# Interface substitutions in a minibinder against a Mycobacteriales protein

The target is nitrilase/cyanide hydratase and apolipoprotein N-acyltransferase from Mycobacteriales, possibly a single domain of it.

Target sequence: MRIALAQIRGSTDPAENLDLVEEYTGRAAEAGASLVLFPEATICRFGVPPAEIAEPFDGPWASAVRGIAARAGVVVVAGMYVPSDDDDRVTNTLIATGPGVDARYDKIHLYDAFGFSESKTVAPGRDPVVITVESESGPVKVGLTLCYDIRFPELYVELAERGAEIITAHASWGNGPGKIDQWTLLARARAIDTSTVVAAVGQAYPGDEIAALGPTGVGHSVVASALGEVLASAGADPQLLMCDIDLEAARAARQTVAVMHNRSEAVRSSRERSSPAVRSSRERSSPAVRSSRER

Starting binder sequence: QRYKFAGEDDFSPKEFYNLQLFKYQFLHLLDANGGKDPEKVAERLAKDADPKIKEYMADFVQKAEEDGIDLMDVFRSI

Here is the predicted structure of the unmutated complex.
Amino acid sequence: MRIALAQIRGSTDPAENLDLVEEYTGRAAEAGASLVLFPEATICRFGVPPAEIAEPFDGPWASAVRGIAARAGVVVVAGMYVPSDDDDRVTNTLIATGPGVDARYDKIHLYDAFGFSESKTVAPGRDPVVITVESESGPVKVGLTLCYDIRFPELYVELAERGAEIITAHASWGNGPGKIDQWTLLARARAIDTSTVVAAVGQAYPGDEIAALGPTGVGHSVVASALGEVLASAGADPQLLMCDIDLEAARAARQTVAVMHNRSEAVRSSRERSSPAVRSSRERSSPAVRSSRER
Amino acid sequence: QRYKFAGEDDFSPKEFYNLQLFKYQFLHLLDANGGKDPEKVAERLAKDADPKIKEYMADFVQKAEEDGIDLMDVFRSI
């Protein structure tokens, strides 16, 4: 399966960024990609209050992205902001659109740290999302994540449990010390954790002046194999990063290392043994207890 | 747990967003100063800022110091 990571240098003008979506999607289609990934906040670079740029999920910007994907015959995953039912807050959203795909992912894990609170302006999502992308080798399940989500292995495990073979991370990554190394480390770690391919697309580095304004991107988009190897990587500058994913090799790695099959229930079983209402191991019908040959 | 700082709940969503931009600029300036003298760096940056921002920034730096938070570690986490 061939994928593209569109490491764009987004602006604060949604119309200009839509032109970038059209250009990079067209180039991805010409290069034979089935899927093209755009960064977090594709609609508008960090530096503008999201409430000023949020549009309905069926609004003009999203409709234009759907039109681009349909004409190119490629699945596009792009970042936007959508008005929410919660006061002045918006959702930090991915639109996934193209052949057989129409999906929405709202960022579950919001960046709330010492002195910084995404949750003041963004309402959290509730639902993990897996899409199915058609390829020459058949259908591929792709799990969707946004930026800060990459620090939460439990989401990646859930996406892999839902059958994701590729998990995407879409970011406008912070420009602080050691942040590029953290981004790359996290992408590789999540791939190993789940025996999935992790495709991590970021906003390109915008230059020193814009970088000082906030998490405006660092570049360094990366694809990590199910064994945590770097399959493709970018520098800081705008580029279309192409990657051929060997899904048979990824499926073989998942079977051989078996991390998803061998996940220990020990933490869950420990809590259950401590509960006054604990049932016998026989009544629980655990496959591991029923027959060791079936494990 | 999230921290709360002086007057934080009185900022509109737009004002709070702009305050987060201001804090990010502060962290860049602190890094350029070798991570040293966060009170002086904050005072210089906030010199001509709205009084709400000055009060907030003073409390932000003070609480980091009181709780032993290295603001350069905050910068590495954003």
């Amino acid at each position: 399966m061939r994928i593209a990571l569109a490491q764009i240098r987004g602006s604060t003008d949604p119309a200009e960024n839509l032109d970038l979506v059209e250009e990079y999607t067209g180039r991805a289609a010409e290069a034979g990609a089935s899927l093209v990934l755009f960064p977090e906040a594709t609609i508008c670079r960090f530096g503008v209050p999201p409430a000023e740029i949020a549009e309905p999920f069926d609004g003009p910007w999203a409709s234009a992205v759907r039109g681009i994907a349909a004409r190119a015959g490629v699945v596009v995953v792009a970042g936007m902001y959508v008005p929410s039912d919660d006061d002045d807050r918006v959702t930090n959203t991915l639109i996934a659109t193209g052949p057989g795909v129409d999906a929405r992912y709202d960022k579950i894990h919001l960046y709330d740290a010492f002195g910084f609170s995404e949750s003041k302006t963004v309402a959290p999502g509730r639902d993990p999302v897996v899409i199915t992308v058609e390829s020459e080798s058949g259908p591929v399940k792709v799990g969707l994540t946004l930026c800060y989500d990459i620090r939460f292995p439990e989401l990646y495990v859930e996406l892999a449990e839902r059958g994701a073979e590729i998990i995407t991370a879409h970011a406008s990554w912070g420009n602080g010390p050691g942040k590029i190394d953290q981004w790359t480390l996290l992408a590789r770690a999540r791939a190993i954790d789940t025996s999935t391919v992790v495709a991590a697309v970021g906003q390109a580095y915008p230059g020193d002046e814009i970088a000082a304004l906030g998490p405006t991107g660092v570049g360094h988009s990366v694809v990590a194999s199910a064994l945590g190897e770097v399959l493709a990587s970018a520098g800081a500058d705008p580029q279309l990063l192409m990657c051929d994913i060997d899904l048979e090799a990824a499926r073989a790695a998942r079977q051989t290392v078996a991390v998803m099959h061998n996940r220990s229930e020990a933490v869950r079983s420990s809590r259950e043994r401590s509960s006054p209402a604990v049932r016998s191991s026989r009544e629980r019908s655990s496959p591991a207890v029923r027959s060791s040959r079936e494990r | 747990q999230r921290y709360k700082f002086a007057g934080e709940d009185d900022f509109s969503p737009k004002e709070f967003y702009n305050l987060q931009l201001f804090k990010y600029q502060f962290l860049h300036l602190l890094d350029a100063n070798g991570g040293k003298d966060p009170e002086k760096v904050a005072e210089r940056l906030a010199k001509d800022a709205d009084p709400k921002i000055k009060e907030y920034m003073a409390d932000f730096v003070q609480k980091a110091e009181e709780d032993g938070i290295d603001l350069m570690d905050v910068f590495r986490s954003i």

All structures and binding effects described here are computed predictions, not measurements.

## 1. S77E/I78M

If the starting binder is given S77E/I78M, it is predicted to bind worse. Near the binder's C-terminus, Glu77 forms a salt bridge with target Arg151 but lacks serine's side-chain hydrogen bond to target Tyr111. Met78 still touches target Phe116 while losing isoleucine's contacts with Tyr111 and Lys179. These losses may outweigh the new charge pair, though neither substitution can be blamed alone. The starting design is retained.

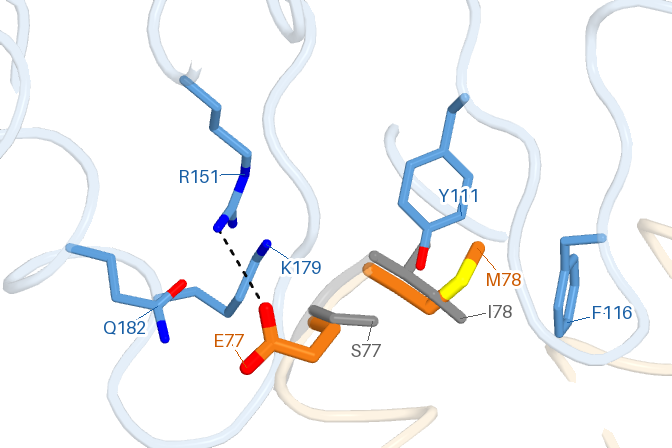
S77E/I78M near target Tyr111, Phe116, Arg151 and Lys179, with old side chains gray, new ones orange and target residues blue. In every panel, a dashed line is a polar contact in that particular model; some don't hold up in repeat predictions, and the text doesn't count them.

## 2. E8Q

The predicted binding verdict for E8Q is essentially no change. Glu8, in the binder's N-terminal loop, rests against target Lys120, whereas neutral glutamine makes no lasting contact. That interaction appears dispensable, and the starting design stays.

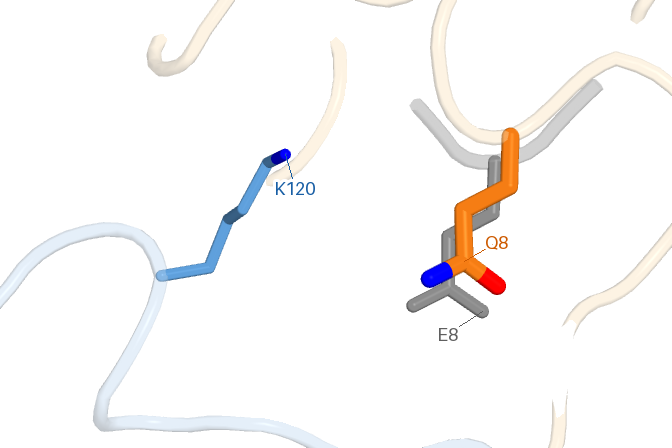
E8Q beside target Lys120.

## 3. R2P/N18F

R2P/N18F is expected to leave the binder binding far less tightly, and is discarded. Binder Arg2 only grazes target Ser117 and Ser119, as binder Asn18 does target Pro49. The candidate cannot be placed reliably on the target, so its contacts offer no explanation. Proline may constrain the loop, or phenylalanine may disturb the surroundings of helix 1.

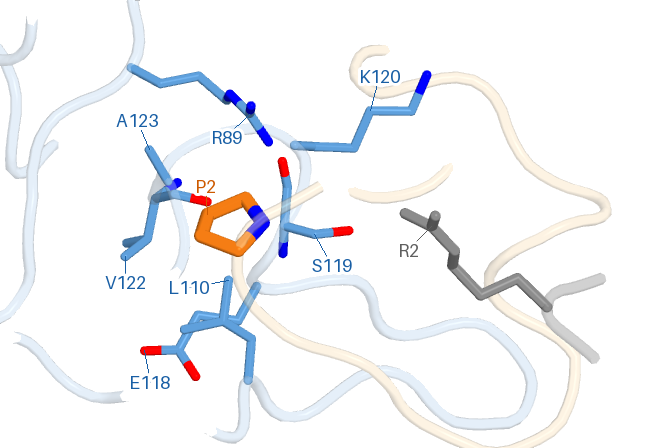
R2P laid onto the earlier design's pose, near target Glu118, Ser119 and Lys120.

## 4. I78V

Given I78V, the binder is predicted to bind better. The terminal valine preserves isoleucine's packing against target Tyr111 and Phe116 and its backbone hydrogen bond to Lys179, and adds one to Tyr111. Binder Lys63 also reaches target Phe114. A branched side chain one carbon smaller may let the terminus seat more closely. This candidate becomes the best design so far.

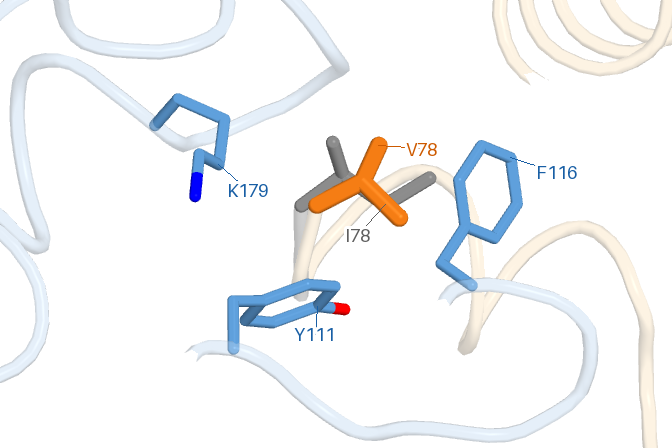
I78V with target Tyr111, Phe116 and Lys179.

## 5. K63F/L71R

The computed verdict on K63F/L71R is much weaker binding, and the pair is dropped. Both positions, in binder helices 3 and 4, lose contact with target Phe114, as does binder Phe5. New contacts with target Lys120, Ala212 and Leu213 apparently do not compensate. A charged arginine could disrupt the nonpolar cluster around Phe114, but its effect is not isolated.

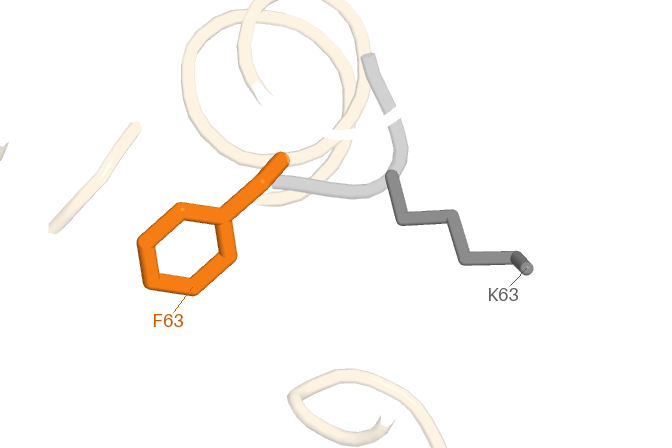
K63F, with the old binder laid onto the new pose and no target residue close enough to draw.

## 6. F75S

In the model, F75S leaves the binder binding less tightly. Phe75 in binder helix 4 lies against target Gly176 and Pro177, and serine holds neither. Binder His28 and Ser77 also lose hydrogen bonds to the target. This glycine-proline surface seems to need a broader partner than a small polar group, so Phe75 stays.

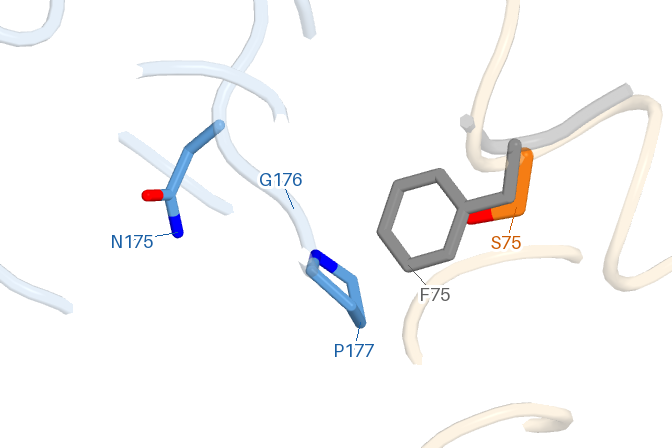
F75S beside target Asn175, Gly176 and Pro177.

## 7. R2Y/F75N

If the binder receives R2Y/F75N, it is expected to bind worse. Tyr2 removes a positive charge near target Lys120 and leans on target Asp112, but Asn75 gives up target Gly176 and Pro177. The resemblance to F75S suggests that losing the ring is costly, although Tyr2 may also contribute. Neither substitution is kept.

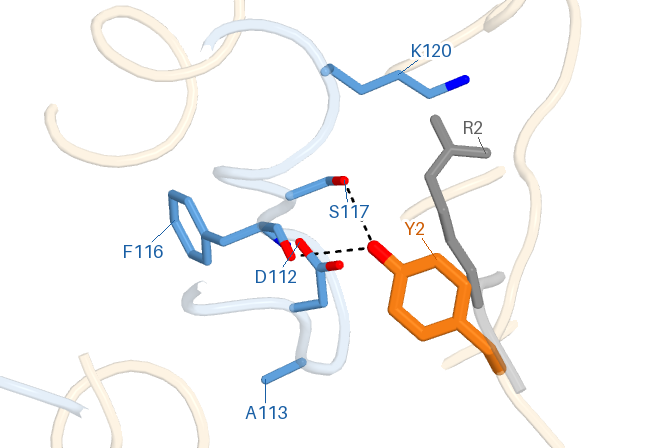
R2Y near target Asp112, Ser117 and Lys120.

## 8. L71V

For L71V, the predicted verdict is weaker binding. Binder Leu71 reaches target Phe114 from helix 4, while the shorter valine does not, and binder Lys63 loses that ring too. As with L71R, the packing around Phe114 thins, which may explain the decline; valine also suits helices less well. Leucine is retained.

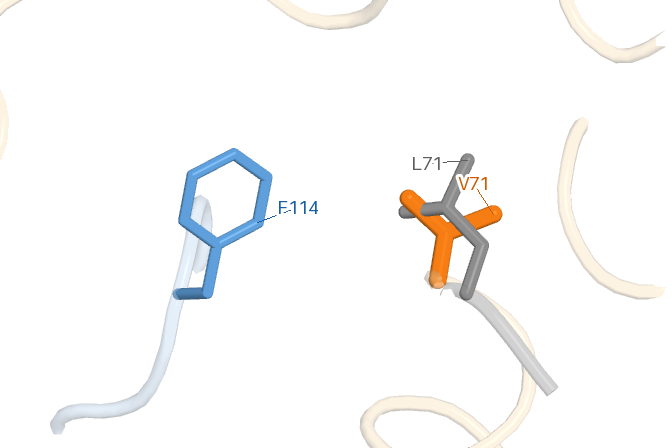
L71V beside target Phe114.

## 9. R2G/M72Y

R2G/M72Y is predicted to loosen binding and is not adopted. Tyr72 in binder helix 4 settles against target Pro177, which methionine only brushes. Gly2 makes no stable contact, and binder Lys63 leaves target Phe114. These contacts do not clearly explain the result, though glycine may make the loop too flexible.

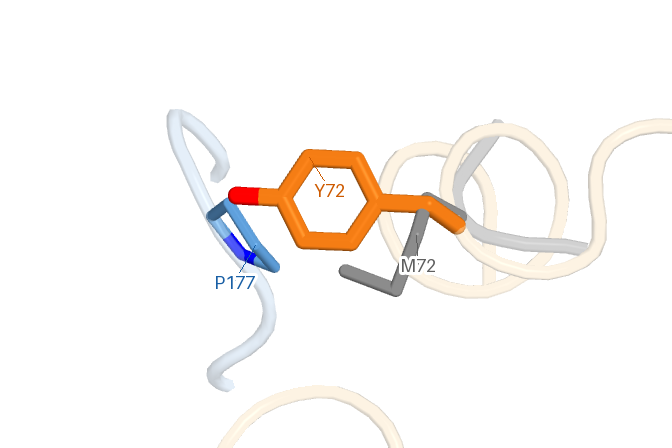
M72Y beside target Pro177.

## 10. R76Y/V78A

With R76Y/V78A, the binder is expected to bind worse. Tyr76 keeps arginine's contact with target Pro177, but its backbone hydrogen bond goes to target Lys179 instead of Gln182. Ala78 loses target Phe116 and Lys179, and binder Phe75 comes away from target Gly176 and Pro177. Either substitution could be unseating the C-terminal segment. The best design so far still carries only I78V.

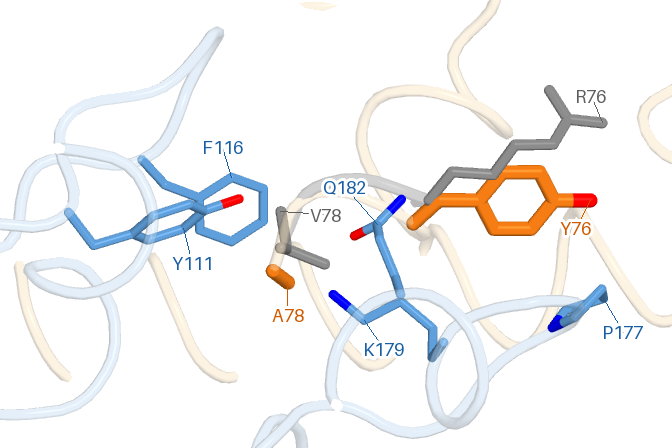
R76Y/V78A with target Tyr111, Phe116, Pro177, Lys179 and Gln182.

## 11. F16M

The modeled verdict for F16M is steady binding. Phe16 in binder helix 1 lies against target Ser117 and Lys120, while methionine merely skims Lys120. Binder Gln20 also loses its hydrogen bond to the Ser117 backbone. These contacts seem to contribute little, but with no gain Phe16 is kept.

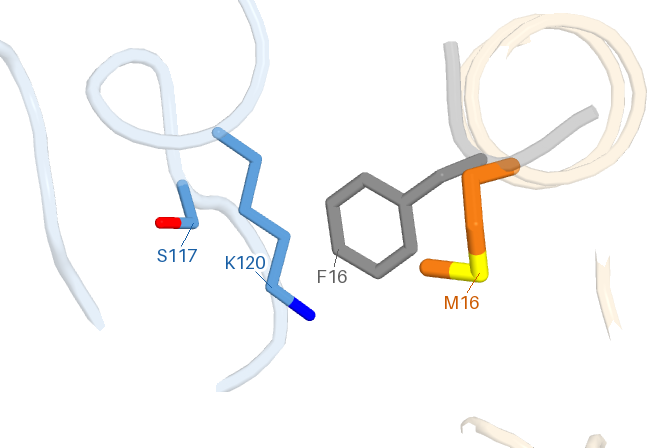
F16M near target Ser117 and Lys120.

## 12. F75Y

F75Y is predicted to leave the binder binding more tightly. Unlike serine and asparagine, tyrosine maintains the packing against target Gly176 and Pro177, consistent with a preference for an aromatic ring. Its hydroxyl makes no evident hydrogen bond to the target, so the benefit may be indirect: binder Tyr24 and Gln25 gain target Ala212 and Leu213, respectively, although binder His28, Lys63 and Ser77 lose contacts. F75Y joins I78V in the best design so far.

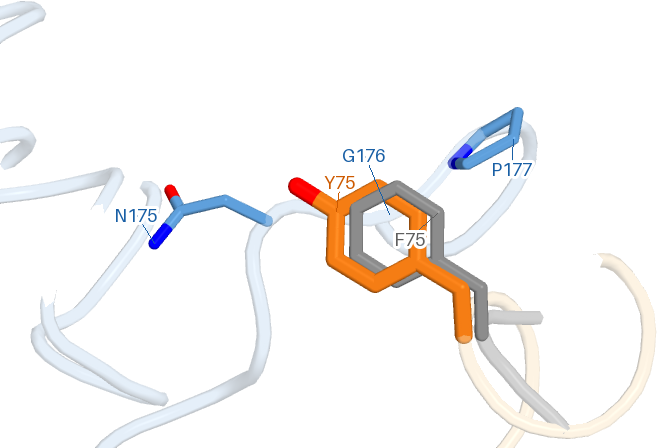
F75Y beside target Asn175, Gly176 and Pro177.

## 13. S77T

If given S77T, the binder is expected to bind about as well as before. Threonine preserves serine's side-chain hydrogen bond to target Tyr111 and its backbone bond to target Lys179. An added backbone bond to Tyr111 brings no clear advantage. Either small hydroxyl residue appears adequate, and Ser77 remains.

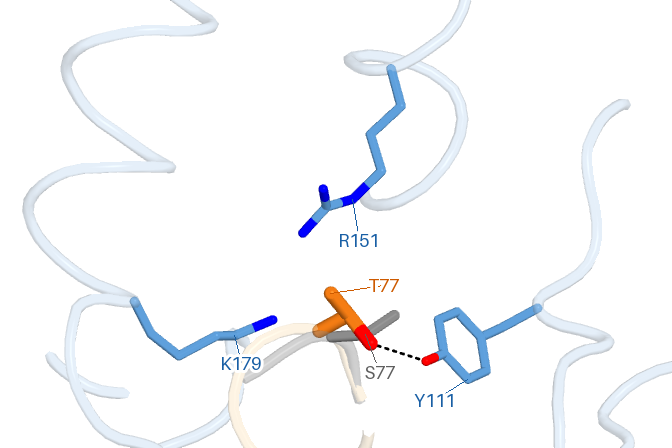
S77T with target Tyr111, Arg151 and Lys179.

## 14. E8Q in the F75Y/I78V background

The computed verdict for E8Q is again steady binding. Binder Glu8 now has only a glancing contact with target Lys120, and glutamine finds no stable partner. The charge seems unnecessary in either background, and the substitution is not carried forward.

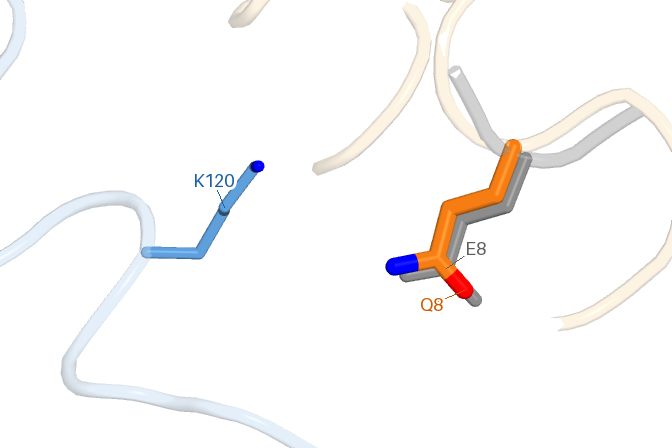
E8Q near target Lys120.

## 15. Q20L

In the model, Q20L leaves the binder binding about as tightly. Leucine in helix 1 keeps the contact with target Phe116 and adds target Phe46, but cannot make glutamine's hydrogen bond to the Ser117 backbone. The salt bridge from binder Lys14 to target Glu52 also disappears. Nonpolar gains may balance polar losses, and Gln20 stays.

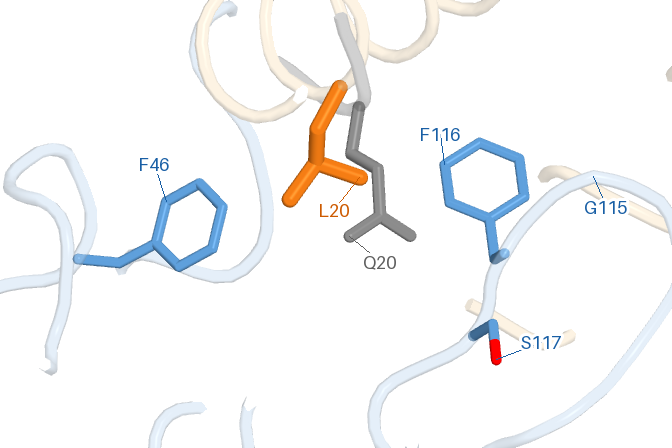
Q20L among target Phe46, Gly115, Phe116 and Ser117.

## 16. F22L/K23L

Given F22L/K23L, the binder is predicted to bind better, and both substitutions are kept. Position 22 in helix 1 has no lasting target contact before or after. Leu23 retains the packing against target Phe116 but loses lysine's hydrogen bond to the target Gly115 backbone, which binder Tyr56 now engages. Binder Lys63 also regains target Phe114. A nonpolar residue plausibly suits Phe116 better than a charged one, but Leu22 could contribute through the binder's own fold.

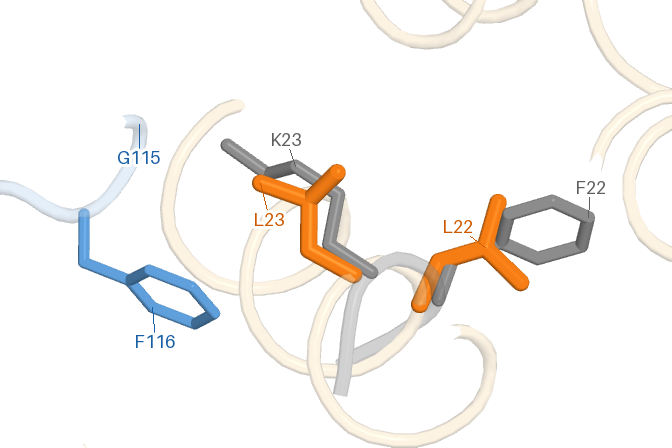
F22L/K23L with target Gly115 and Phe116.

## The resulting design and the target's preferences

The best design overall carries F22L/K23L/F75Y/I78V and is predicted to bind far better than the starting binder, with a confidently modeled interface.

Final binder sequence: QRYKFAGEDDFSPKEFYNLQLLLYQFLHLLDANGGKDPEKVAERLAKDADPKIKEYMADFVQKAEEDGIDLMDVYRSV

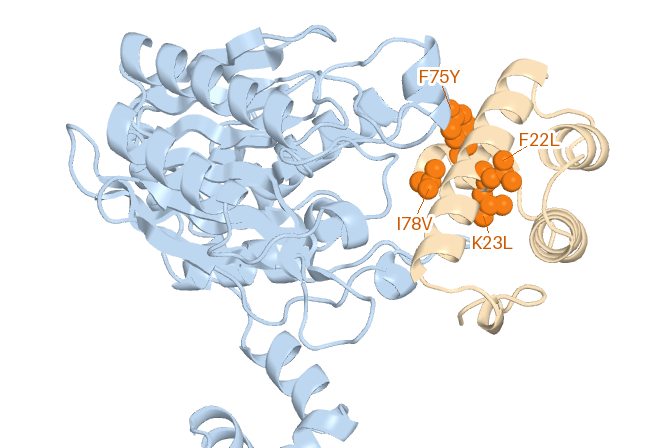
The final complex, with the target pale blue, the binder pale orange and the F22L/K23L/F75Y/I78V side chains as orange spheres.

The predictions favor a largely nonpolar enclosure of the target loop bearing Phe114 and Phe116. Binder Tyr3, Phe5, Phe60, Ala64, Ile69 and Val74 surround the first ring, while Gln20, Leu23, Leu27, Val74 and Val78 meet the second. Binder Tyr17 and Tyr24 extend the interface to target Gly47–Pro50 and Ala212–Pro215, although neither position is varied here.

Near the binder's C-terminus, the models prefer an aromatic residue at 75, especially tyrosine, against target Gly176 and Pro177. They accept serine or threonine at 77 and favor valine at 78, where the binder's backbone bonds to target Tyr111 and Lys179. Leucine is preferred at 71, even though it lacks a stable target contact in the final model. Binder positions 8, 16 and 20 tolerate the substitutions tried.

The predictions argue against a small polar residue at 75 and valine at 71. Replacing binder Arg2, adding charge at 71 or 77, and placing methionine or alanine at 78 are also disfavored, but less certainly, because each occurs only alongside another substitution.